# A minibinder against a Cupriavidus GIY-YIG domain protein

The binder covered a mostly helical surface of a GIY-YIG domain-containing protein from Cupriavidus: a patch of methionine and phenylalanine side chains, bordered by a strand edge and charged residues.

Target sequence: MSADCAWYLYLLECNGDSIYTGITTDVARRFAEHQSGKGAKYTRSRKPIRVLGQMRFATKSEALKAEIEIKRMSSAQKRSFCAQLTLHDSEQPAK

Starting binder: QLFSFRSGREILDFLYFIRDAREAGDRDFEAIFDRFARERPDEYSPEEFASMRRFFREWYLENLQ

The two are predicted to dock like this:
Amino acid sequence: MSADCAWYLYLLECNGDSIYTGITTDVARRFAEHQSGKGAKYTRSRKPIRVLGQMRFATKSEALKAEIEIKRMSSAQKRSFCAQLTLHDSEQPAK
Amino acid sequence: QLFSFRSGREILDFLYFIRDAREAGDRDFEAIFDRFARERPDEYSPEEFASMRRFFREWYLENLQ
Repeated sequence: MSADCAWYLYLLECNGDSIYTGITTDVARRFAEHQSGKGAKYTRSRKPIRVLGQMRFATKSEALKAEIEIKRMSSAQKRSFCAQLTLHDSEQPAK
Repeated sequence: QLFSFRSGREILDFLYFIRDAREAGDRDFEAIFDRFARERPDEYSPEEFASMRRFFREWYLENLQ
């Protein structure tokens, strides 16, 4: 592993019923950057509302591969995917 | 926290597999997943496979069927 920190693929729900997909080492920081207008050009014109979902990867390479696959999905497919992530998390055994 | 998903790696592995299976003409989710699991007998535990199947079944049937 070439870096010590985890990489995350994240999806943002944005104005106009759109979904932004990106990768980062810190989802909270990156989301704040998008909300303040310091993020990607796409999110400057379609203000992000919330983090719709995220996934953790051990390497940037894995996150980039996942980004490619997730970006091939339609907005509806991305929303459904994130809904399943949330449902799956809620079905995990209690600690 | 996610006992059956240690990372997004499990999700990515199946996404690649399902894409390849559909390009070959396979459309039956349960058959595709059975083949995925059969080809990887030592890669995931039975509990991990069950969690992966539950996660992907609903998404697949809604979006790719």

In the binder's first helix, Gly8 hydrogen-bonded to the backbone of target Arg56, Ile11 and Leu15 covered the hydrophobic patch, and Arg19 paired with target Glu69. Its third helix set Phe55 and Trp59 against target Phe81. All structures and outcomes here came from computation, not from measurement. Swaps always refer to binder residues.

## Phe5→Pro/Phe55→Ile

Phe5→Pro/Phe55→Ile left predicted affinity about level, so the starting design stayed. Phe5 had grazed target His88, whereas proline met target Tyr8 and Gln54. The smaller Ile55 lost target Phe81, but binder Phe56 picked it up, perhaps compensating.

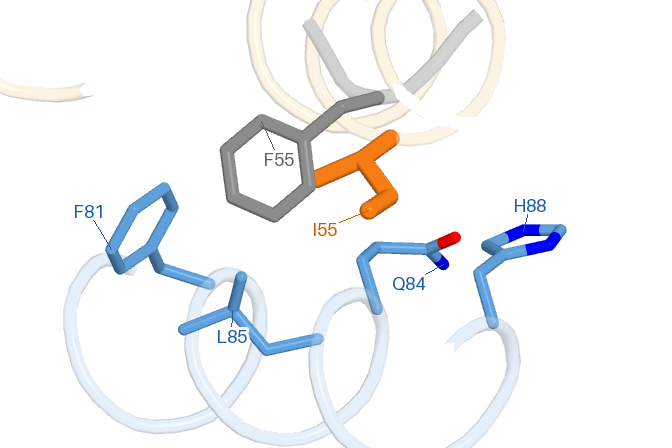
Phe55→Ile beside target Phe81, Gln84, Leu85 and His88, with the old side chain gray, the new one orange and target residues blue. Only one of the repeated predictions is pictured each time, with dashes for its possible hydrogen bonds; some don't hold up in repeat predictions, and the text doesn't count them.

## Gly8→Asn/Leu12→Ile/Tyr16→Ala

Gly8→Asn/Leu12→Ile/Tyr16→Ala brought a predicted gain, and all three first-helix swaps were carried forward. Asn8 still bonded to the target's Arg56 backbone and added packing against its Met55 and Phe57. Leu12 had touched target Lys65 and Ala66; Ile12 reached Met55, Phe57, Ala66 and Glu69. Ala16 largely gave up the tyrosine's contact with target Glu69. Fuller coverage of the strand may have helped, though no swap was isolated.

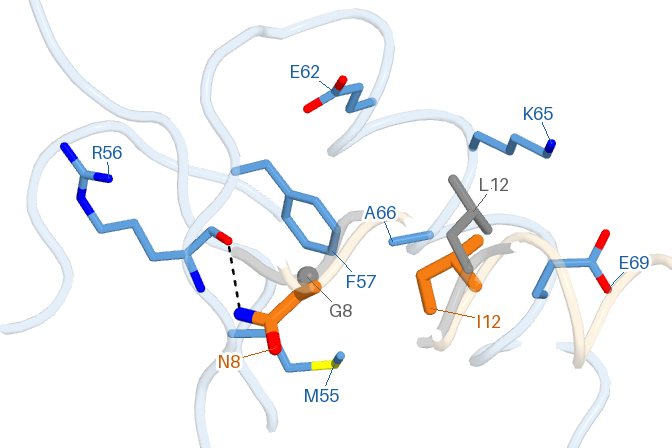
Leu12→Ile and Gly8→Asn near target Met55, Arg56, Phe57, Ala66 and Glu69.

## Asn8→Ser/Ile12→Leu

With Asn8→Ser/Ile12→Leu, predicted affinity was far lower than for the best design so far. Both old residues had rested on target Met55 and Phe57, and the variant could not be placed reliably. Since the starting design had accommodated Leu12, suspicion fell more on serine, which may fit the strand edge poorly.

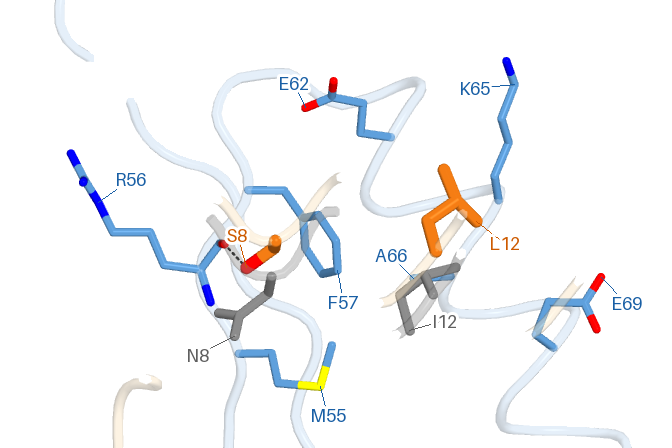
Ile12→Leu and Asn8→Ser with target Met55, Arg56, Phe57, Lys65 and Ala66.

## Asp13→Glu/Leu15→Lys/Glu58→Leu

Asp13→Glu/Leu15→Lys/Glu58→Leu caused a large predicted loss and left the docking uncertain. Binder Asp13 had lacked a steady partner, but Leu15 had lain against target Met73 and Phe81, and Glu58 had hydrogen-bonded to target Gln84. Burying a charged lysine in that greasy patch was a plausible cost; Leu58 also lacked a side chain capable of hydrogen bonding.

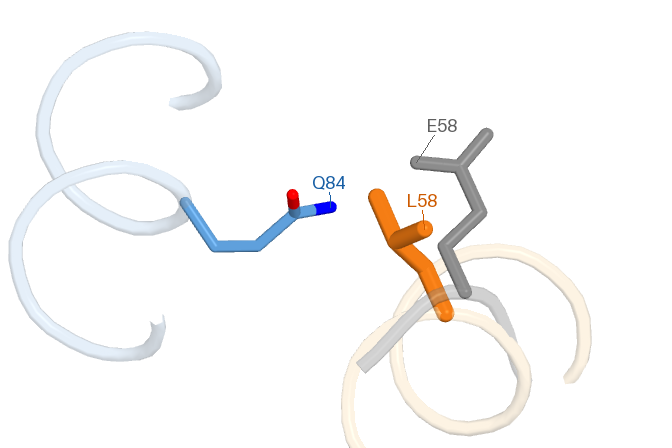
Glu58→Leu beside target Gln84, overlaid on the earlier pose.

## Phe3→Tyr/Asn8→Leu

Predicted affinity fell steeply with Phe3→Tyr/Asn8→Leu, and no dependable complex emerged. Binder Phe3 had only brushed target His88, so position 8 seemed the likelier cause. Leucine is close to asparagine in size but lacks the amide for bonding to the target's Arg56 backbone.

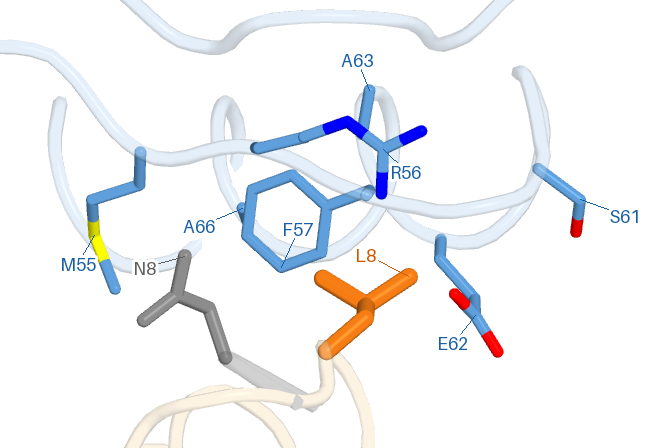
Asn8→Leu on the earlier pose, near target Met55, Arg56 and Phe57.

## Phe3→Leu/Asp42→Ser/Glu58→Asn

Phe3→Leu/Asp42→Ser/Glu58→Asn made little predicted difference and was not kept. Leu3 packed against target His88 and formed a backbone hydrogen bond with it, while the shorter Asn58 lost the bond to target Gln84. Binder loop position 42 remained without a steady contact. The Gln84 bond therefore looked dispensable.

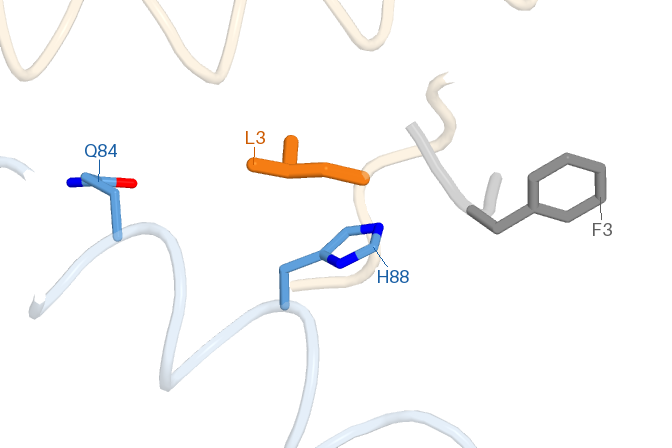
Phe3→Leu with target Gln84 and His88, the old binder overlaid on the new pose.

## Asp13→Tyr/Trp59→Asn/Asn63→Tyr

A large predicted loss followed Asp13→Tyr/Trp59→Asn/Asn63→Tyr, with no trustworthy placement. In the binder's third helix, Trp59 had spanned target Met73, Ser80 and Phe81, and Asn63 had hydrogen-bonded to target Gln77 and Ser80. Losing the broad indole ring probably mattered, although either new tyrosine could have contributed.

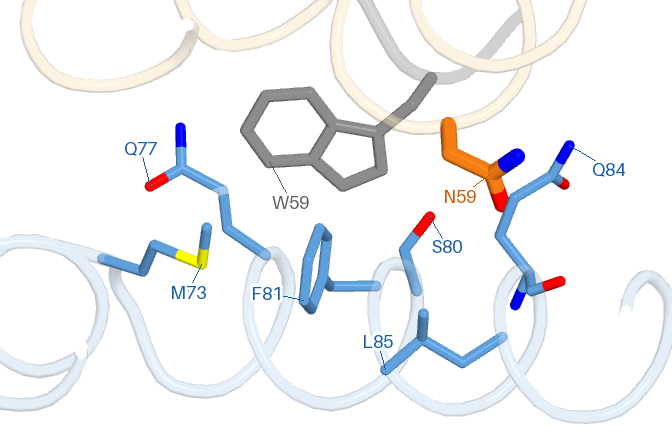
Trp59→Asn on the earlier pose, among target Met73, Gln77, Ser80 and Phe81.

## Asn8→Gln/Asp13→Ala/Phe55→Leu

Predicted affinity was lower for Asn8→Gln/Asp13→Ala/Phe55→Leu. The longer Gln8 preserved the bond to the target's Arg56 backbone but lost its Phe57, and Leu55 no longer reached target Leu85. Binder position 13 had no steady partner either way. Thinner packing at either of the other two sites could explain the decline.

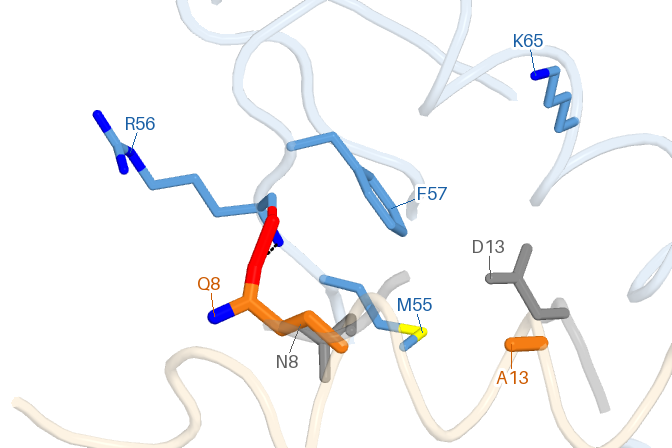
Asn8→Gln and Asp13→Ala with target Met55, Arg56, Phe57 and Lys65.

## Gln1→Ser/Asn63→Gln

Gln1→Ser/Asn63→Gln roughly matched the best design so far in predicted affinity and was set aside. Ser1 found a new hydrogen bond to target Asp89, while Gln63 bonded to target Gln77 and Ser80, much as asparagine had. An extra polar contact at the rim may be worth little, since water competes for it.

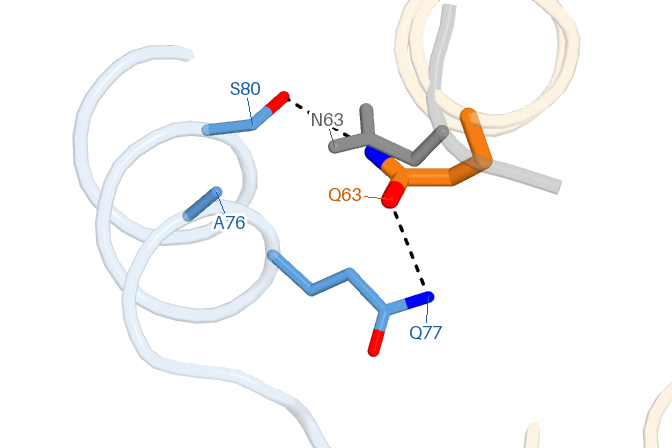
Asn63→Gln beside target Ala76, Gln77 and Ser80.

## Phe5→Pro/Met52→Leu

Phe5→Pro/Met52→Leu produced a large predicted gain and became the best design so far. Where Phe5 had skimmed target His88, Pro5 lay along target Arg56, Phe57 and Ala58. Binder position 52 made no steady contact before or after, but binder Phe3, Leu15 and Phe56 gained target Leu85, Glu69 and Phe81, respectively.

Proline often suits the start of a helix, and may have seated this one against the strand. Yet it had brought no predicted gain alongside Ile55 in the starting design, so the benefit may have depended on the binder's Leu52, its retained Phe55 or the earlier swaps.

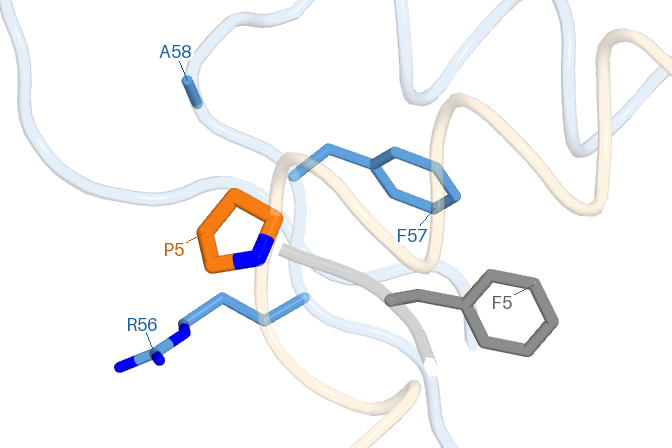
Phe5→Pro with target Arg56, Phe57 and Ala58, the old binder overlaid on the new pose.

## Phe3→Ser/Ile12→Ala/Ala16→Gly

Predicted affinity held steady through Phe3→Ser/Ile12→Ala/Ala16→Gly, which was not adopted. Ser3 let go of target Leu85 and His88, Ala12 kept target Phe57, Lys65 and Ala66 but lost Met55 and Glu69, and Gly16 scarcely reached Glu69. Binder Ser7 took over from Pro5 against target Phe57 and Ala58, adding a hydrogen bond to the latter's backbone that may have offset the trimming.

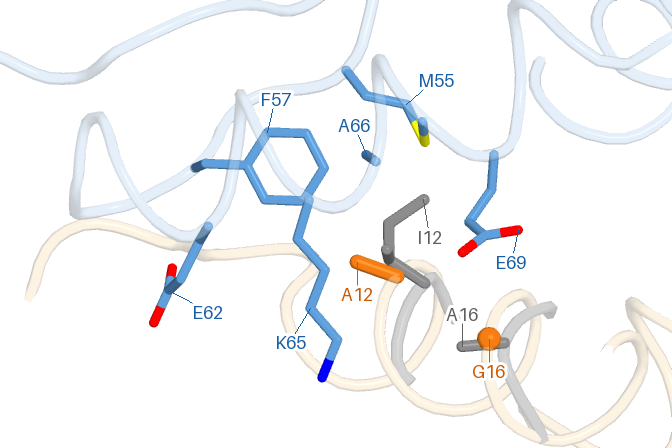
Ile12→Ala and Ala16→Gly near target Met55, Phe57, Lys65, Ala66 and Glu69.

## Phe3→Ile/Asn8→Leu/Phe55→Leu

For Phe3→Ile/Asn8→Leu/Phe55→Leu, predicted affinity was far lower and the binding geometry unresolved. The swaps removed the amide facing target Arg56 and both rings against target Leu85 and His88. Binder position 3 had tolerated change, and an earlier Leu55 variant had still docked, which again pointed toward Leu8 without isolating it.

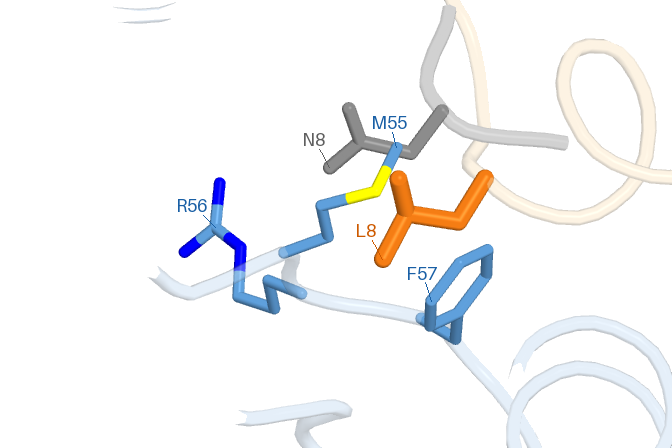
Asn8→Leu beside target Met55, Arg56 and Phe57, overlaid on the earlier pose.

## Phe3→Arg/Ile11→Tyr

Phe3→Arg/Ile11→Tyr was neutral in the prediction and went no further. Arg3 gave up the phenylalanine's packing. Tyr11 stayed on target Met55 but exchanged contact with target Phe81 for a hydrogen bond to His88, and binder Ser7 again replaced Pro5 against target Phe57 and Ala58. These trades apparently balanced.

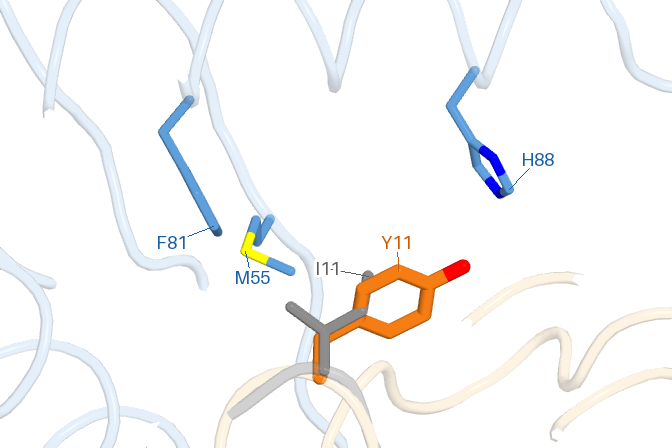
Ile11→Tyr among target Met55, Phe81 and His88.

## Ile12→Tyr/Arg54→Asn/Phe55→Trp

Ile12→Tyr/Arg54→Asn/Phe55→Trp sharply lowered predicted affinity, leaving no credible docked structure. Binder Arg54 had been peripheral, but Ile12 had fitted between the target's strand and helix, and Phe55 against target Phe81, Gln84, Leu85 and His88. Bulkier side chains may have overfilled either site.

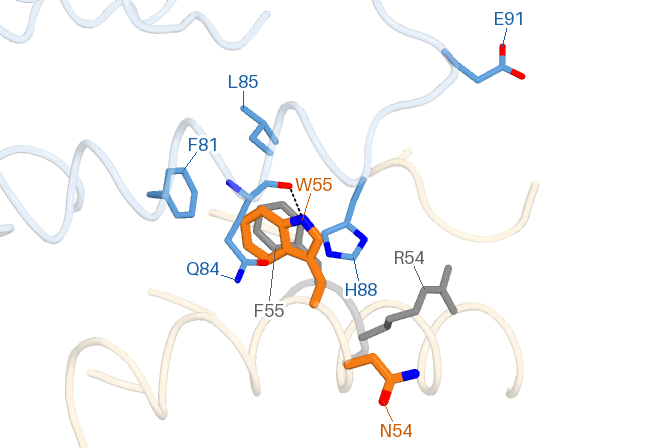
Phe55→Trp and Arg54→Asn with target Phe81, Gln84, Leu85, His88 and Glu91.

## Asp26→Glu/Pro46→Arg

Predicted affinity was higher with Asp26→Glu/Pro46→Arg, and both swaps were kept. Neither position touched the target steadily before or after, and the only added contact was binder Trp59 against target Gln84, so the contacts explained little. Replacing a proline in the third helix might have adjusted how that helix sat.

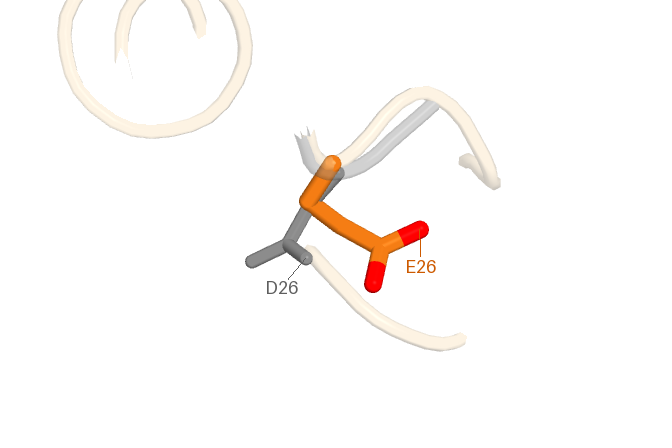
Asp26→Glu, with no target residue near enough to draw.

## Phe3→Leu/Ala31→Val

Phe3→Leu/Ala31→Val gave no appreciable predicted change and was not retained. Leu3 held target His88 but lost Leu85 and Asp89, and binder Ile12 slipped off target Glu69. Position 31, in the binder's second helix, stayed out of the interface.

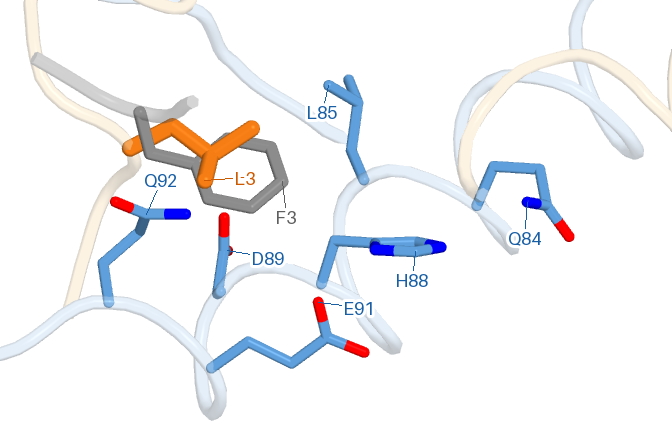
Phe3→Leu near target Leu85, His88 and Asp89.

## What the target wants from a binder

The best design overall carried Phe5→Pro/Gly8→Asn/Leu12→Ile/Tyr16→Ala/Asp26→Glu/Pro46→Arg/Met52→Leu. Its predicted affinity was far higher than the starting design's, and its interface was confidently modelled.

Final binder: QLFSPRSNREIIDFLAFIRDAREAGERDFEAIFDRFARERPDEYSREEFASLRRFFREWYLENLQ

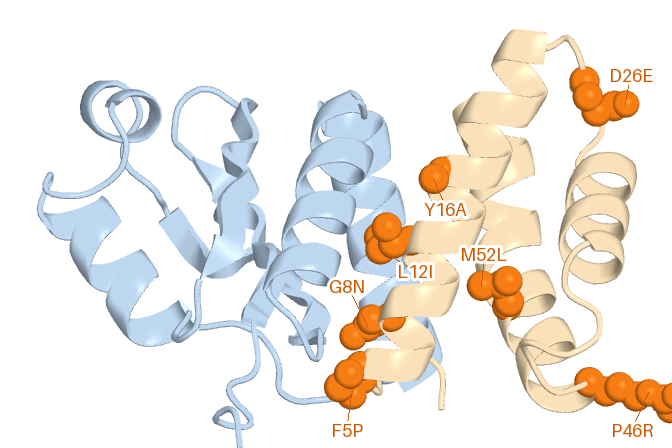
The final complex, with the target pale blue, the binder pale orange and side chains that differ from the start as orange spheres.

Along the target's strand, the predictions favored asparagine at binder position 8, bonding to target Arg56 while packing against Met55 and Phe57, and binder Pro5 in combination with Leu52. Over the hydrophobic patch, they favored the binder's aliphatic Ile11, Ile12 and Leu15 beside aromatic Phe55 and Trp59, although variants containing Tyr11 or Ala12 held level. At the rim, binder position 63 accepted either amide, and position 3 was permissive. Binder Arg9, Asp13 and Arg19 formed salt bridges with target Glu62, Lys65 and Glu69, respectively, though their worth was not tested separately.

The predictions disfavored binders with serine, leucine or glutamine at 8, tyrosine at 12, lysine at 15, leucine or tryptophan at 55, or asparagine at 59 with tyrosine at 63. Each came with other swaps, so these cautions remain inferences.